# An antibody at a helix-turn-helix domain

A leucine near the end of a helix stood out in the site considered here, with the starting antibody's aromatic and aliphatic side chains gathered around it. The target was a helix-turn-helix domain-containing protein from Eubacteriales, and the binder was an antibody Fv. All structures and effects on binding came from prediction, and none was measured.

Target: MSAHELVKRIRLSLGLSQMAFAQQMHVSFSTISRWENGHAQPNRLAIITLIDLCQKEQTCLELLPDLQVLSGNKSILS

Starting design: VH: QVQLQQSGAEVKKPGESLKISCKGSGYSFTNYFFGWVRQMPGKGLEWMGIIYLEFDIIRYSPSFQGQVTISADKSISTAYMQWSSLKASDTAMYYCARISIEEDPEIENDYTIGFDIWGQGTMVTVSS VL: DIQMTQSPSTLSASVGDRVTITCRASQSIGRNLAWYQQKPGKAPKLLIYQASTLQSGVPSRFSGSESGTEFTLTISSLQPDDFATYYCQQYNLRSQTFGQGTKLEIK

Computed backbone of the complex, before any changes:
């Protein structure tokens, strides 16, 4: 699953607007928009924050392996 | 034209199962949330739940959690609602509706337009 | 849960009147409020979203406003086609709560 699909799927599963999600991710609205349209990639810290949100909310736990691959195997952030 | 076509009226007895449908026509149907809304005879509107078809993300109203099942088949642009065992109190009009969300980069915000397209409704009557 | 308290429950008015319908949220919802019109035997129709933005094709005599958690639908000059039931709705991706409705009747 691509990074932009993972981010969007997690946000929608949490029931958050892009603005509300940006606030929880501690990034700008435009950063969320760029992640979700594929114009930027979440960095390792953002991926860890996504993992923490999924665990805290007990939501999208089936996506944790995909997030761990993005965060742990190689630097996939350009 | 984006349209939502619902399945026909149903007359059922208590304890019977039922699955009703809402079929969308037009492009980008899977890029929207679709909601189910109940209206009991002479009463107001009650949201039942929503589904984002592309990812099968489902949210139920607390009042309807465990009472109905919302699902979809995105290959035919169709959302469903299902009861395993109908009650007389399930007698109502059931609407499906599309929820549109728009992004506005100028104000750095996104917003929900609300239910902008509605199906014609499915009347469900449950009586002995 | 967010509750929406709509008033009045019934409103009698004449063609040409200015009418207002009020909806109050039990907590802050920002501008995430829509107004719908419903005629007997028909599906609701979206009039206003984001508290004050007019949906395409809706006559300009309809307007919406907000102050804190209080939201108002205004019809500046009532027309025969406007006799219907009106609902407010708060919405986000987690919940969509409707007010109980206001029936607008001909006097």
């Amino acid at each position: 699953m691509s990074a932009h699909e993972l981010v969007k799927r997690i946000r929608l599963s949490l029931g958050l607007s892009q603005m509300a999600f940006a606030q929880q991710m501690h990034v700008s609205f435009s950063t969320i928009s760029r992640w979700e349209n594929g114009h930027a990639q979440p960095n390792r810290l953002a991926i860890i924050t996504l993992i923490d949100l999924c665990q805290k909310e007990q939501t999208c736990l089936e996506l944790l392996p995909d997030l761990q691959v993005l965060s742990g195997n190689k630097s996939i952030l350009s | 034209q984006v349209q939502l076509q619902q399945s026909g009226a149903e007359v059922k007895k208590p304890g019977e199962s039922l699955k009703i449908s809402c079929k969308g026509s037009g492009y980008s149907f899977t890029n929207y949330f679709f909601g189910w809304v109940r209206q009991m005879p002479g009463k107001g509107l009650e949201w039942m739940g929503i589904i984002y078809l592309e990812f099968d993300i489902i949210r139920y109203s607390p009042s309807f959690q465990g009472q109905v099942t919302i699902s979809a088949d995105k290959s035919i642009s169709t959302a469903y609602m299902q009861w395993s065992s109908l009650k007389a109190s399930d007698t109502a009009m059931y609407y499906c509706a599309r929820i549109s969300i728009e992004e506005d980069p100028e104000i750095e915000n996104d917003y929900t337009i609300g239910f902008d397209i509605w199906g014609q409704g499915t009347m469900v009557t449950v009586s002995s | 849960d967010i509750q929406m308290t709509q008033s009045p429950s019934t409103l009698s008015a004449s063609v040409g009147d200015r009418v207002t319908i009020t909806c109050r949220a039990s907590q802050s919802i920002g501008r995430n409020l829509a107004w719908y019109q419903q005629k007997p035997g028909k599906a609701p129709k979206l009039l206003i979203y984001q508290a004050s933005t007019l949906q395409s094709g809706v006559p300009s005599r309809f307007s919406g406003s907000e102050s804190g958690t209080e939201f108002t639908l205004t019809i500046s000059s009532l027309q025969p086609d406007d006799f219907a039931t009106y609902y407010c709705q708060q919405y986000n991706l987690r919940s969509q709560t409707f007010g109980q409705g206001t029936k607008l009747e001909i006097k």

Residues are numbered sequentially along each chain, without an antibody numbering scheme. The leucine was target Leu12, which was followed by a loop, Gly15 to Ser17, and a helix beginning at Gln18. Each design was made from the best so far, the incumbent, and compared with it.

## 1. Heavy-chain phenylalanine 33 to tyrosine

Frankly, the phenylalanine 33 to tyrosine mutant looked like a step backward in predicted binding. In CDR-H1, Phe33 had packed against target Leu12, whereas the mutant could not be placed with confidence. The added hydroxyl may have been unwelcome at this nonpolar contact.

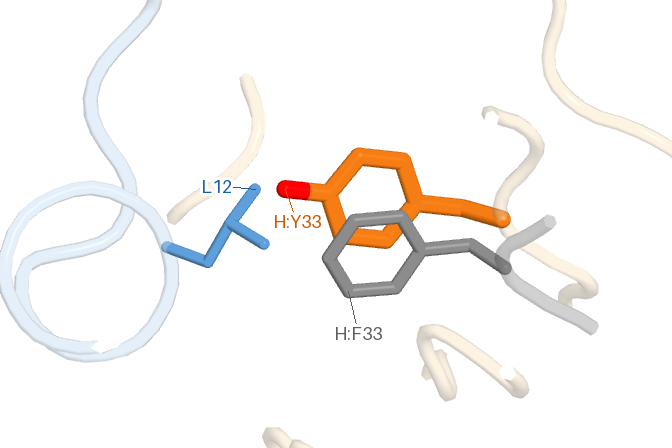
Heavy-chain phenylalanine 33 to tyrosine beside target Leu12, with the old side chain gray, the new one orange and target residues blue. In every panel, a dashed line is a polar contact in that particular model; the description keeps to bonds found in a majority of the models.

## 2. Light-chain leucine 93 to phenylalanine

Leucine 93 to phenylalanine appeared inconsequential for predicted binding. In CDR-L3, the leucine had rested on target Gly15, and the ring extended that contact to Leu16 and Ser17. Covering more of the loop brought no evident gain, and the incumbent stayed.

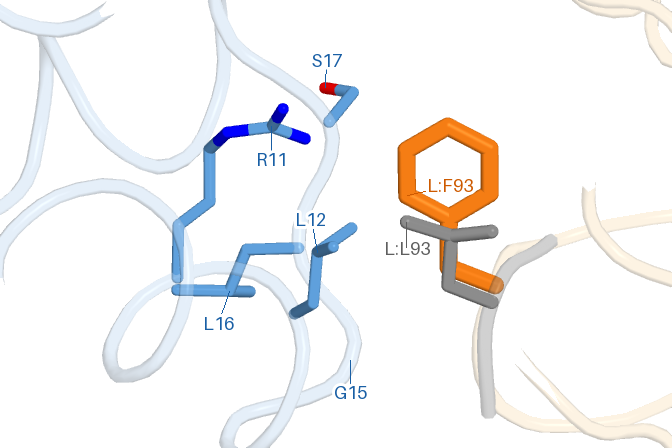
Light-chain leucine 93 to phenylalanine near target Gly15, Leu16 and Ser17.

## 3. Light-chain leucine 93 to aspartate

Carrying leucine 93 to aspartate, the modelled complex appeared less stable than the incumbent's. No reliable pose emerged. A short carboxylate, costly to strip of water, was probably a poor substitute for leucine against target Gly15.

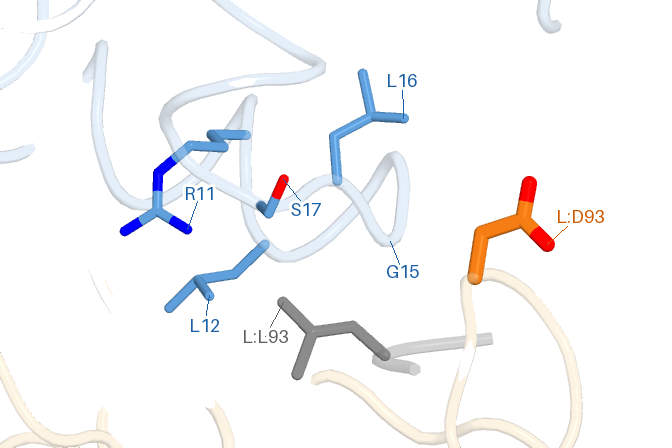
Light-chain leucine 93 to aspartate, overlaid on the earlier pose near target Arg11 and Gly15.

## 4. Heavy-chain aspartate 110 to leucine

Given aspartate 110 to leucine, predicted binding stayed level. In CDR-H3, the aspartate had hydrogen-bonded to the backbone of target Gln18 and Met19. The pose shifted, and the leucine lay against target Leu12 and the Gly15 to Ser17 loop. Heavy-chain Glu103 gained a salt bridge to target Arg11 and a bond to the Gln18 backbone, perhaps offsetting the loss. The mutation was not kept.

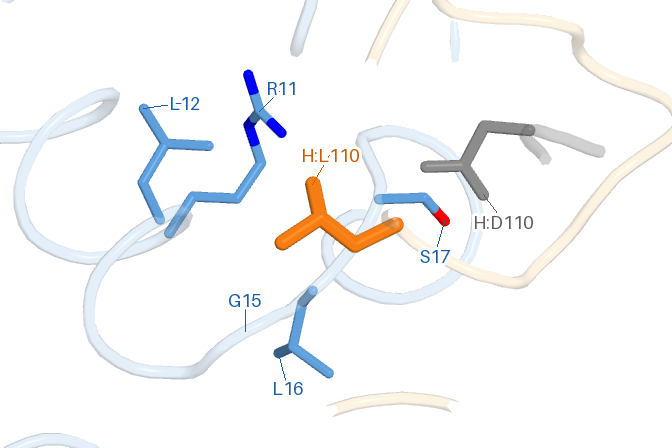
Heavy-chain aspartate 110 to leucine near target Leu12, Gly15, Leu16 and Ser17, with the old binder laid onto the new pose.

## 5. Heavy-chain arginine 59 to phenylalanine

Introducing arginine 59 to phenylalanine gave tighter predicted binding. This CDR-H2 arginine had hydrogen-bonded to the backbone of target Ser13, whereas the ring packed against Ser13 and Gly15. Neighbouring heavy-chain Ile57 also gained contact with target Arg9. A flat, nonpolar face seemed to suit the end of the helix better than a flexible cation, and this design became the incumbent.

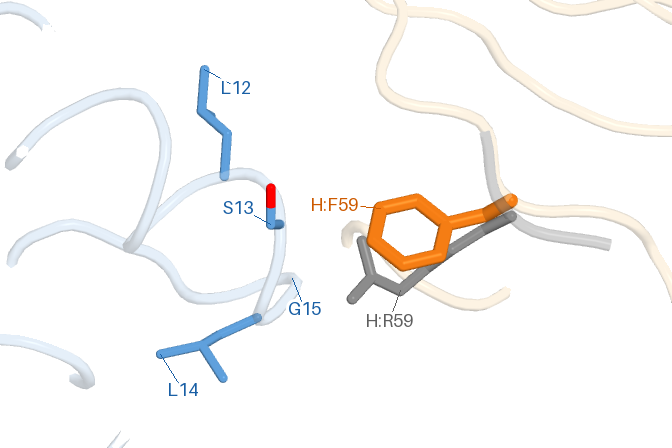
Heavy-chain arginine 59 to phenylalanine beside target Ser13 and Gly15.

## 6. Heavy-chain phenylalanine 55 to isoleucine and glutamate 103 to threonine

The binder with phenylalanine 55 to isoleucine and glutamate 103 to threonine was expected to bind far less avidly than the incumbent. Heavy-chain Phe55 had covered target Lys8, Arg9 and Leu12, while Glu103 had hydrogen-bonded to target Gln18. The mutant's pose was uncertain. Losing either the broad ring or the long polar reach could have been responsible.

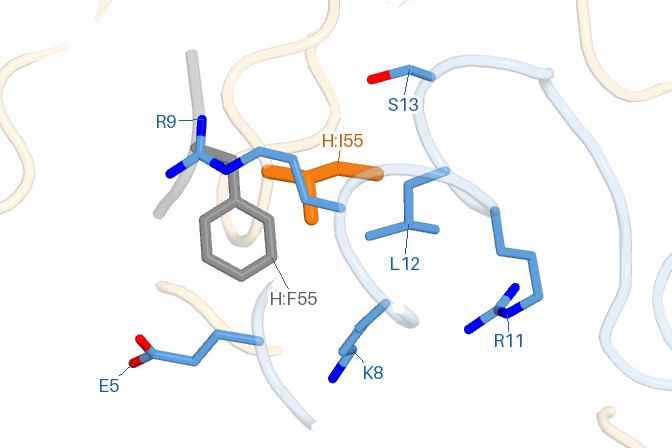
Heavy-chain phenylalanine 55 to isoleucine, overlaid on the earlier pose near target Lys8, Arg9 and Leu12.

## 7. Heavy-chain asparagine 109 to aspartate and light-chain leucine 93 to arginine

The mutant combining asparagine 109 to aspartate with leucine 93 to arginine looked like an improvement in predicted binding. Heavy-chain Asn109 had only leaned on target Met19. Aspartate added hydrogen bonds to Ser17 and the backbone of Gln18 and Met19, plausibly because exposed amides at the start of a helix welcome a negative charge. Heavy-chain Asp110 also gained a salt bridge to target Arg11.

Light-chain Arg93 packed against target Gly15 and Ser17, despite the like charge of Arg11 nearby. Credit could not be divided between the mutations here, and both entered the new incumbent.

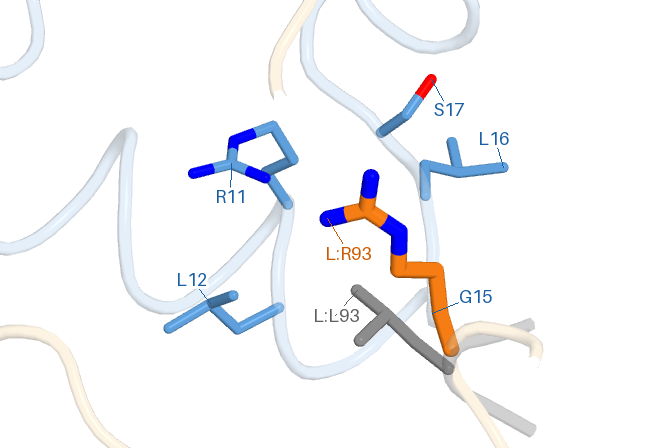
Light-chain leucine 93 to arginine near target Arg11, Gly15 and Ser17.

## 8. Heavy-chain isoleucine 57 to valine and phenylalanine 59 to arginine

Isoleucine 57 to valine with phenylalanine 59 to arginine appeared severely detrimental to predicted binding. The shorter valine kept target Leu12 but lost Ser13. Arginine restored its bond to the Ser13 backbone, replacing a ring that by then only grazed the target. The result agreed with the earlier preference for phenylalanine, although valine may have shared the blame.

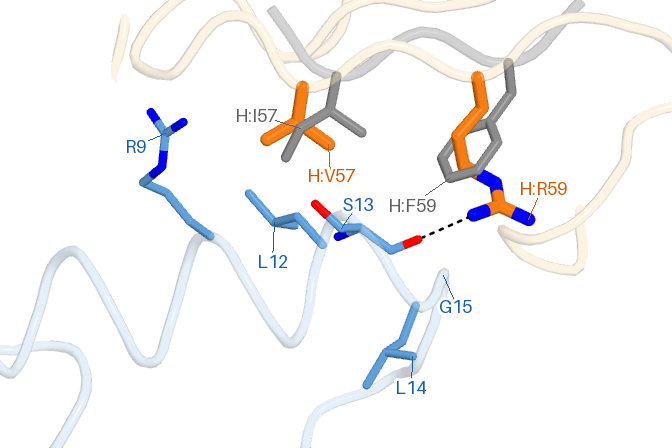
Heavy-chain isoleucine 57 to valine and phenylalanine 59 to arginine beside target Leu12, Ser13 and Gly15.

## 9. Heavy-chain glutamate 108 to aspartate

With glutamate 108 to aspartate, the computed complex appeared less stable than the incumbent's. Both CDR-H3 side chains packed against target Phe29, so the contacts did not explain the difference.

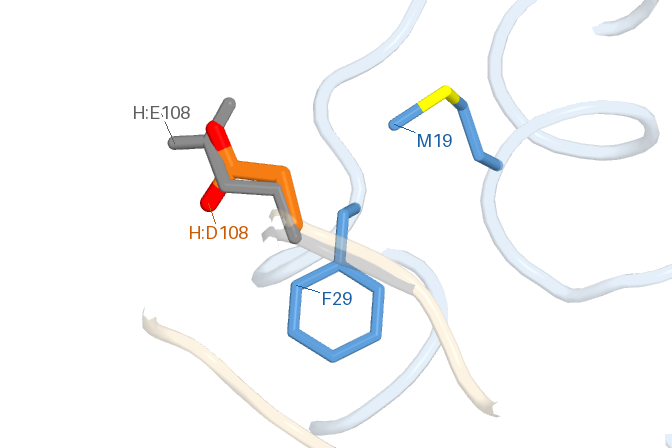
Heavy-chain glutamate 108 to aspartate near target Met19 and Phe29.

## 10. Heavy-chain aspartate 110 to leucine

Predicted binding dropped sharply when aspartate 110 to leucine was made in this incumbent. Leucine touched target Gly15 and Leu16 but could replace neither the salt bridge to Arg11 nor the bond to the Gln18 backbone. Heavy-chain Glu103 also lost its hydrogen bonds to target Gln18 and Ser33. A mutation that had been neutral was now costly, probably because the aspartate had joined a larger polar network.

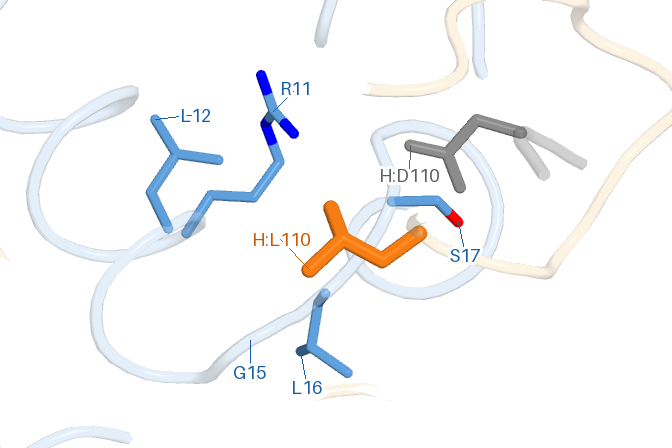
Heavy-chain aspartate 110 to leucine near target Arg11, Gly15 and Leu16, with the old binder laid onto the new pose.

## 11. Heavy-chain tyrosine 52 to glutamate and phenylalanine 55 to glutamate

Introducing tyrosine 52 to glutamate and phenylalanine 55 to glutamate led to much looser predicted binding. Both CDR-H2 rings had packed against target Leu12, and the tyrosine had hydrogen-bonded to Lys8. No dependable pose remained. Although target Lys8 and Arg9 offered positive charge, carboxylates presumably could not replace the nonpolar cover and may have been repelled by target Glu5.

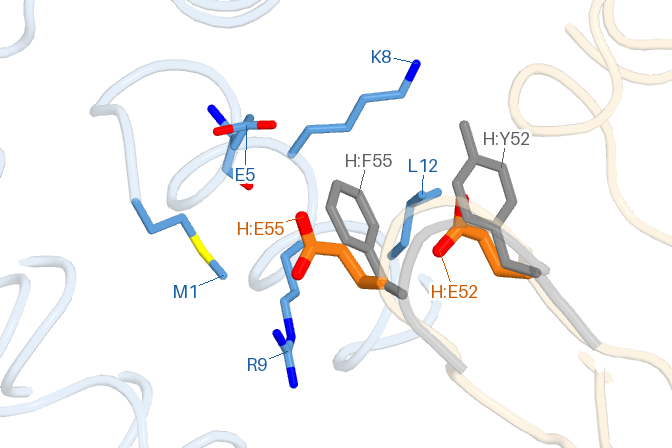
Heavy-chain tyrosine 52 and phenylalanine 55, each to glutamate, overlaid on the earlier pose near target Glu5, Lys8, Arg9 and Leu12.

## 12. Heavy-chain aspartate 109 to glutamate

The binder with aspartate 109 to glutamate was predicted to bind much less avidly than the incumbent. The longer side chain abandoned the hydrogen bonds to target Ser17, Gln18 and Met19 and merely brushed Phe29. The salt bridge from heavy-chain Asp110 to target Arg11 also disappeared. Since the charge was unchanged, the site apparently demanded a precise length.

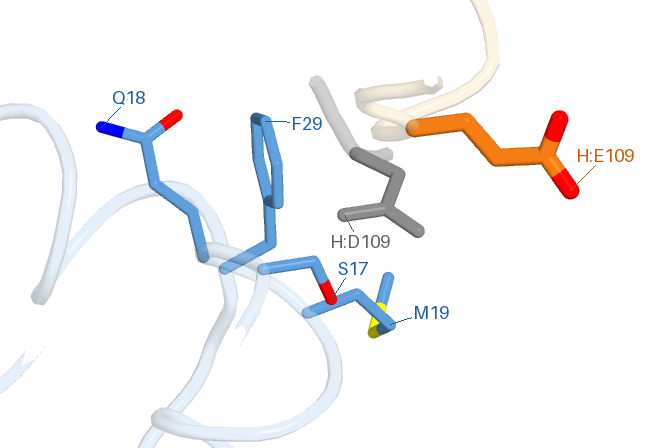
Heavy-chain aspartate 109 to glutamate near target Ser17, Gln18, Met19 and Phe29.

## 13. Heavy-chain phenylalanine 33 to tryptophan

The phenylalanine 33 to tryptophan mutant looked like a step forward in predicted binding. The indole packed against target Leu12, as the smaller ring had, and heavy-chain Phe59 regained contact with target Gly15. A broader ring may have fitted the leucine more snugly, which suggested that tyrosine's earlier difficulty lay in its hydroxyl rather than its bulk. This design became the incumbent.

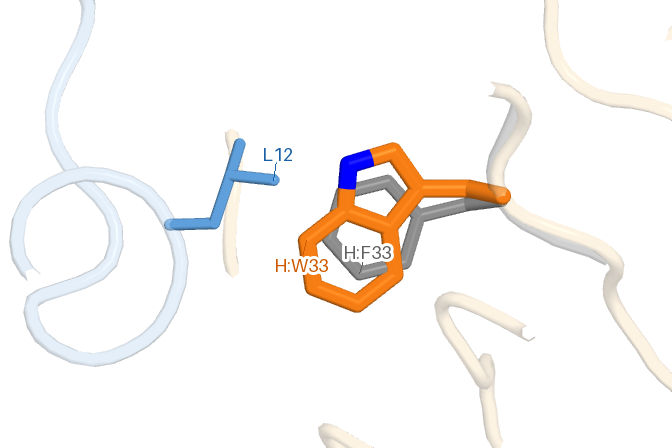
Heavy-chain phenylalanine 33 to tryptophan beside target Leu12.

## 14. Heavy-chain aspartate 110 to leucine

Alongside heavy-chain Trp33, aspartate 110 to leucine appeared highly detrimental to predicted binding. Leucine still touched target Gln18, but the backbone hydrogen bond and the Arg11 salt bridge were gone, and heavy-chain Glu103 lost its hold on Gln18. The tryptophan evidently could not compensate for these polar losses.

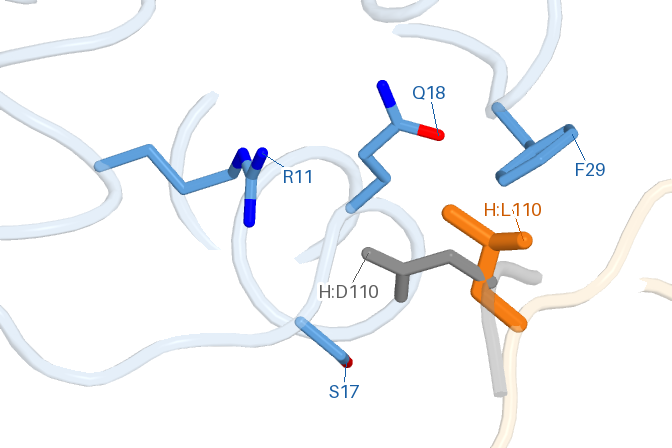
Heavy-chain aspartate 110 to leucine near target Arg11 and Gln18.

## 15. Heavy-chain tyrosine 52 to arginine and isoleucine 57 to threonine

Carrying tyrosine 52 to arginine and isoleucine 57 to threonine, the modelled complex appeared far less stable than the incumbent's. Both original residues had packed against target Leu12, and the mutant found no convincing placement. Arginine may have been repelled by target Lys8, the tyrosine's hydrogen-bond partner, while threonine offered less nonpolar surface. Their effects could not be separated.

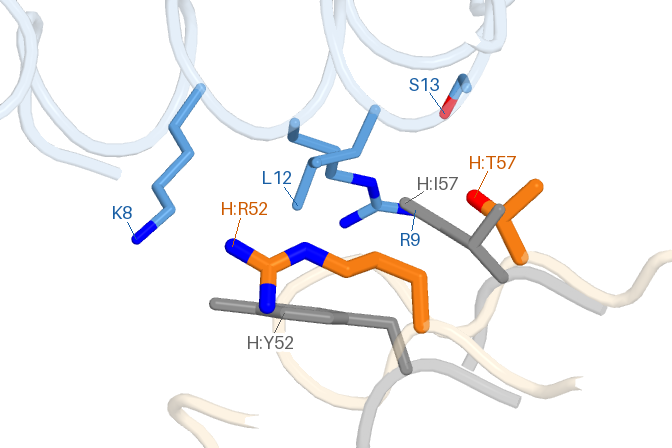
Heavy-chain tyrosine 52 to arginine and isoleucine 57 to threonine, overlaid on the earlier pose near target Lys8, Leu12 and Ser13.

## 16. Heavy-chain phenylalanine 55 to glutamate

Given phenylalanine 55 to glutamate alone, predicted binding fell steeply. The ring had spanned target Glu5, Lys8, Arg9 and Leu12, and without it the pose could not be established. This mutation was thus damaging by itself, probably because that helical face called for packing against the leucine and the aliphatic stems of its charged neighbours.

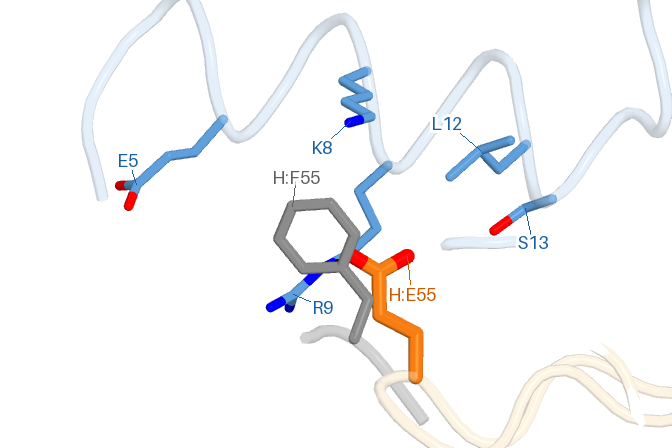
Heavy-chain phenylalanine 55 to glutamate near target Glu5, Lys8, Arg9 and Leu12.

## 17. Heavy-chain aspartate 109 to asparagine and light-chain serine 95 to threonine

Introducing aspartate 109 to asparagine with serine 95 to threonine gave far looser predicted binding. Asparagine stayed against target Met19 but lost the aspartate's hydrogen bonds, and heavy-chain Glu103 lost its bond to target Gln18. Neither serine nor threonine at light-chain position 95 touched the target consistently, so any effect there was presumably indirect.

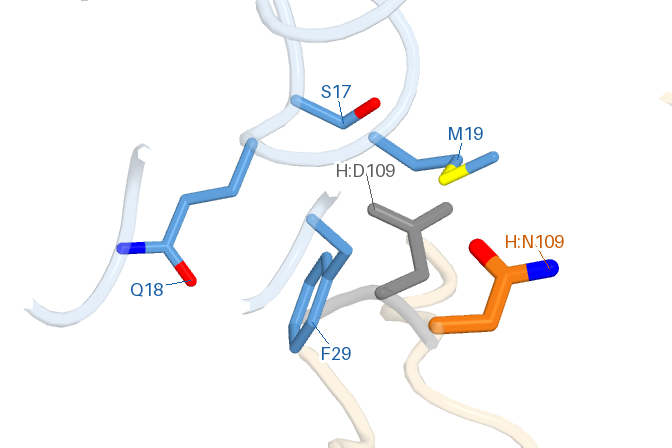
Heavy-chain aspartate 109 to asparagine near target Ser17, Gln18 and Met19.

## 18. Heavy-chain aspartate 109 to asparagine

The binder with aspartate 109 to asparagine alone was expected to bind less avidly than the incumbent. The amide retained hydrogen bonds to target Ser17 and the Met19 backbone but lost the bond to the Gln18 backbone. This supported a contribution from the aspartate's charge. The loss was milder than in design 17, suggesting that light-chain Thr95 had added to the damage.

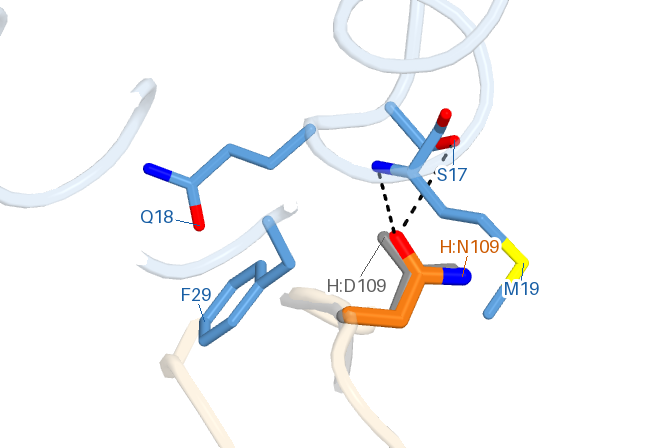
Heavy-chain aspartate 109 to asparagine, as a single mutation, near target Ser17, Gln18 and Met19.

## What the target asked of a binder

Design 13 was the best overall, with a confidently modelled interface and far better predicted binding than the start. It carried heavy-chain Trp33, Phe59 and Asp109, together with light-chain Arg93.

Final design: VH: QVQLQQSGAEVKKPGESLKISCKGSGYSFTNYWFGWVRQMPGKGLEWMGIIYLEFDIIFYSPSFQGQVTISADKSISTAYMQWSSLKASDTAMYYCARISIEEDPEIEDDYTIGFDIWGQGTMVTVSS VL: DIQMTQSPSTLSASVGDRVTITCRASQSIGRNLAWYQQKPGKAPKLLIYQASTLQSGVPSRFSGSESGTEFTLTISSLQPDDFATYYCQQYNRRSQTFGQGTKLEIK

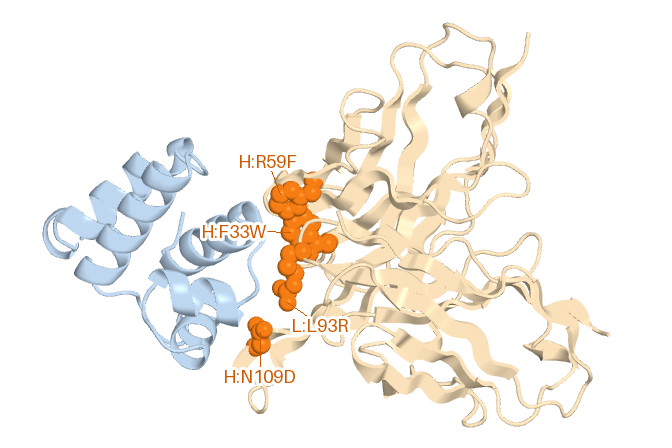
The final complex, with the target pale blue, the binder pale orange and side chains differing from the start shown as orange spheres.

Around target Leu12, the predictions favored aromatic and aliphatic cover: tryptophan at heavy-chain position 33, phenylalanine at 55, and phenylalanine at 59 toward target Gly15. Heavy-chain Tyr52 and Ile57 completed this patch, although they were changed only in pairs of mutations. Tyrosine at 33, glutamate at 55 and arginine at 59 were disfavored.

Around target Ser17 to Met19, the predictions favored precisely placed heavy-chain carboxylates. Asp109 served at the start of the helix, Asp110 paired with target Arg11, and Glu108 lay against target Phe29. Glu103 reached target Gln18 and Ser33 but was never tested alone. The changes to avoid were lengthening or neutralizing Asp109, shortening Glu108, and replacing Asp110 with leucine once its salt bridge had formed.

Light-chain position 93, over the target's loop, accommodated leucine, phenylalanine and arginine but not aspartate, and arginine's own benefit was never isolated.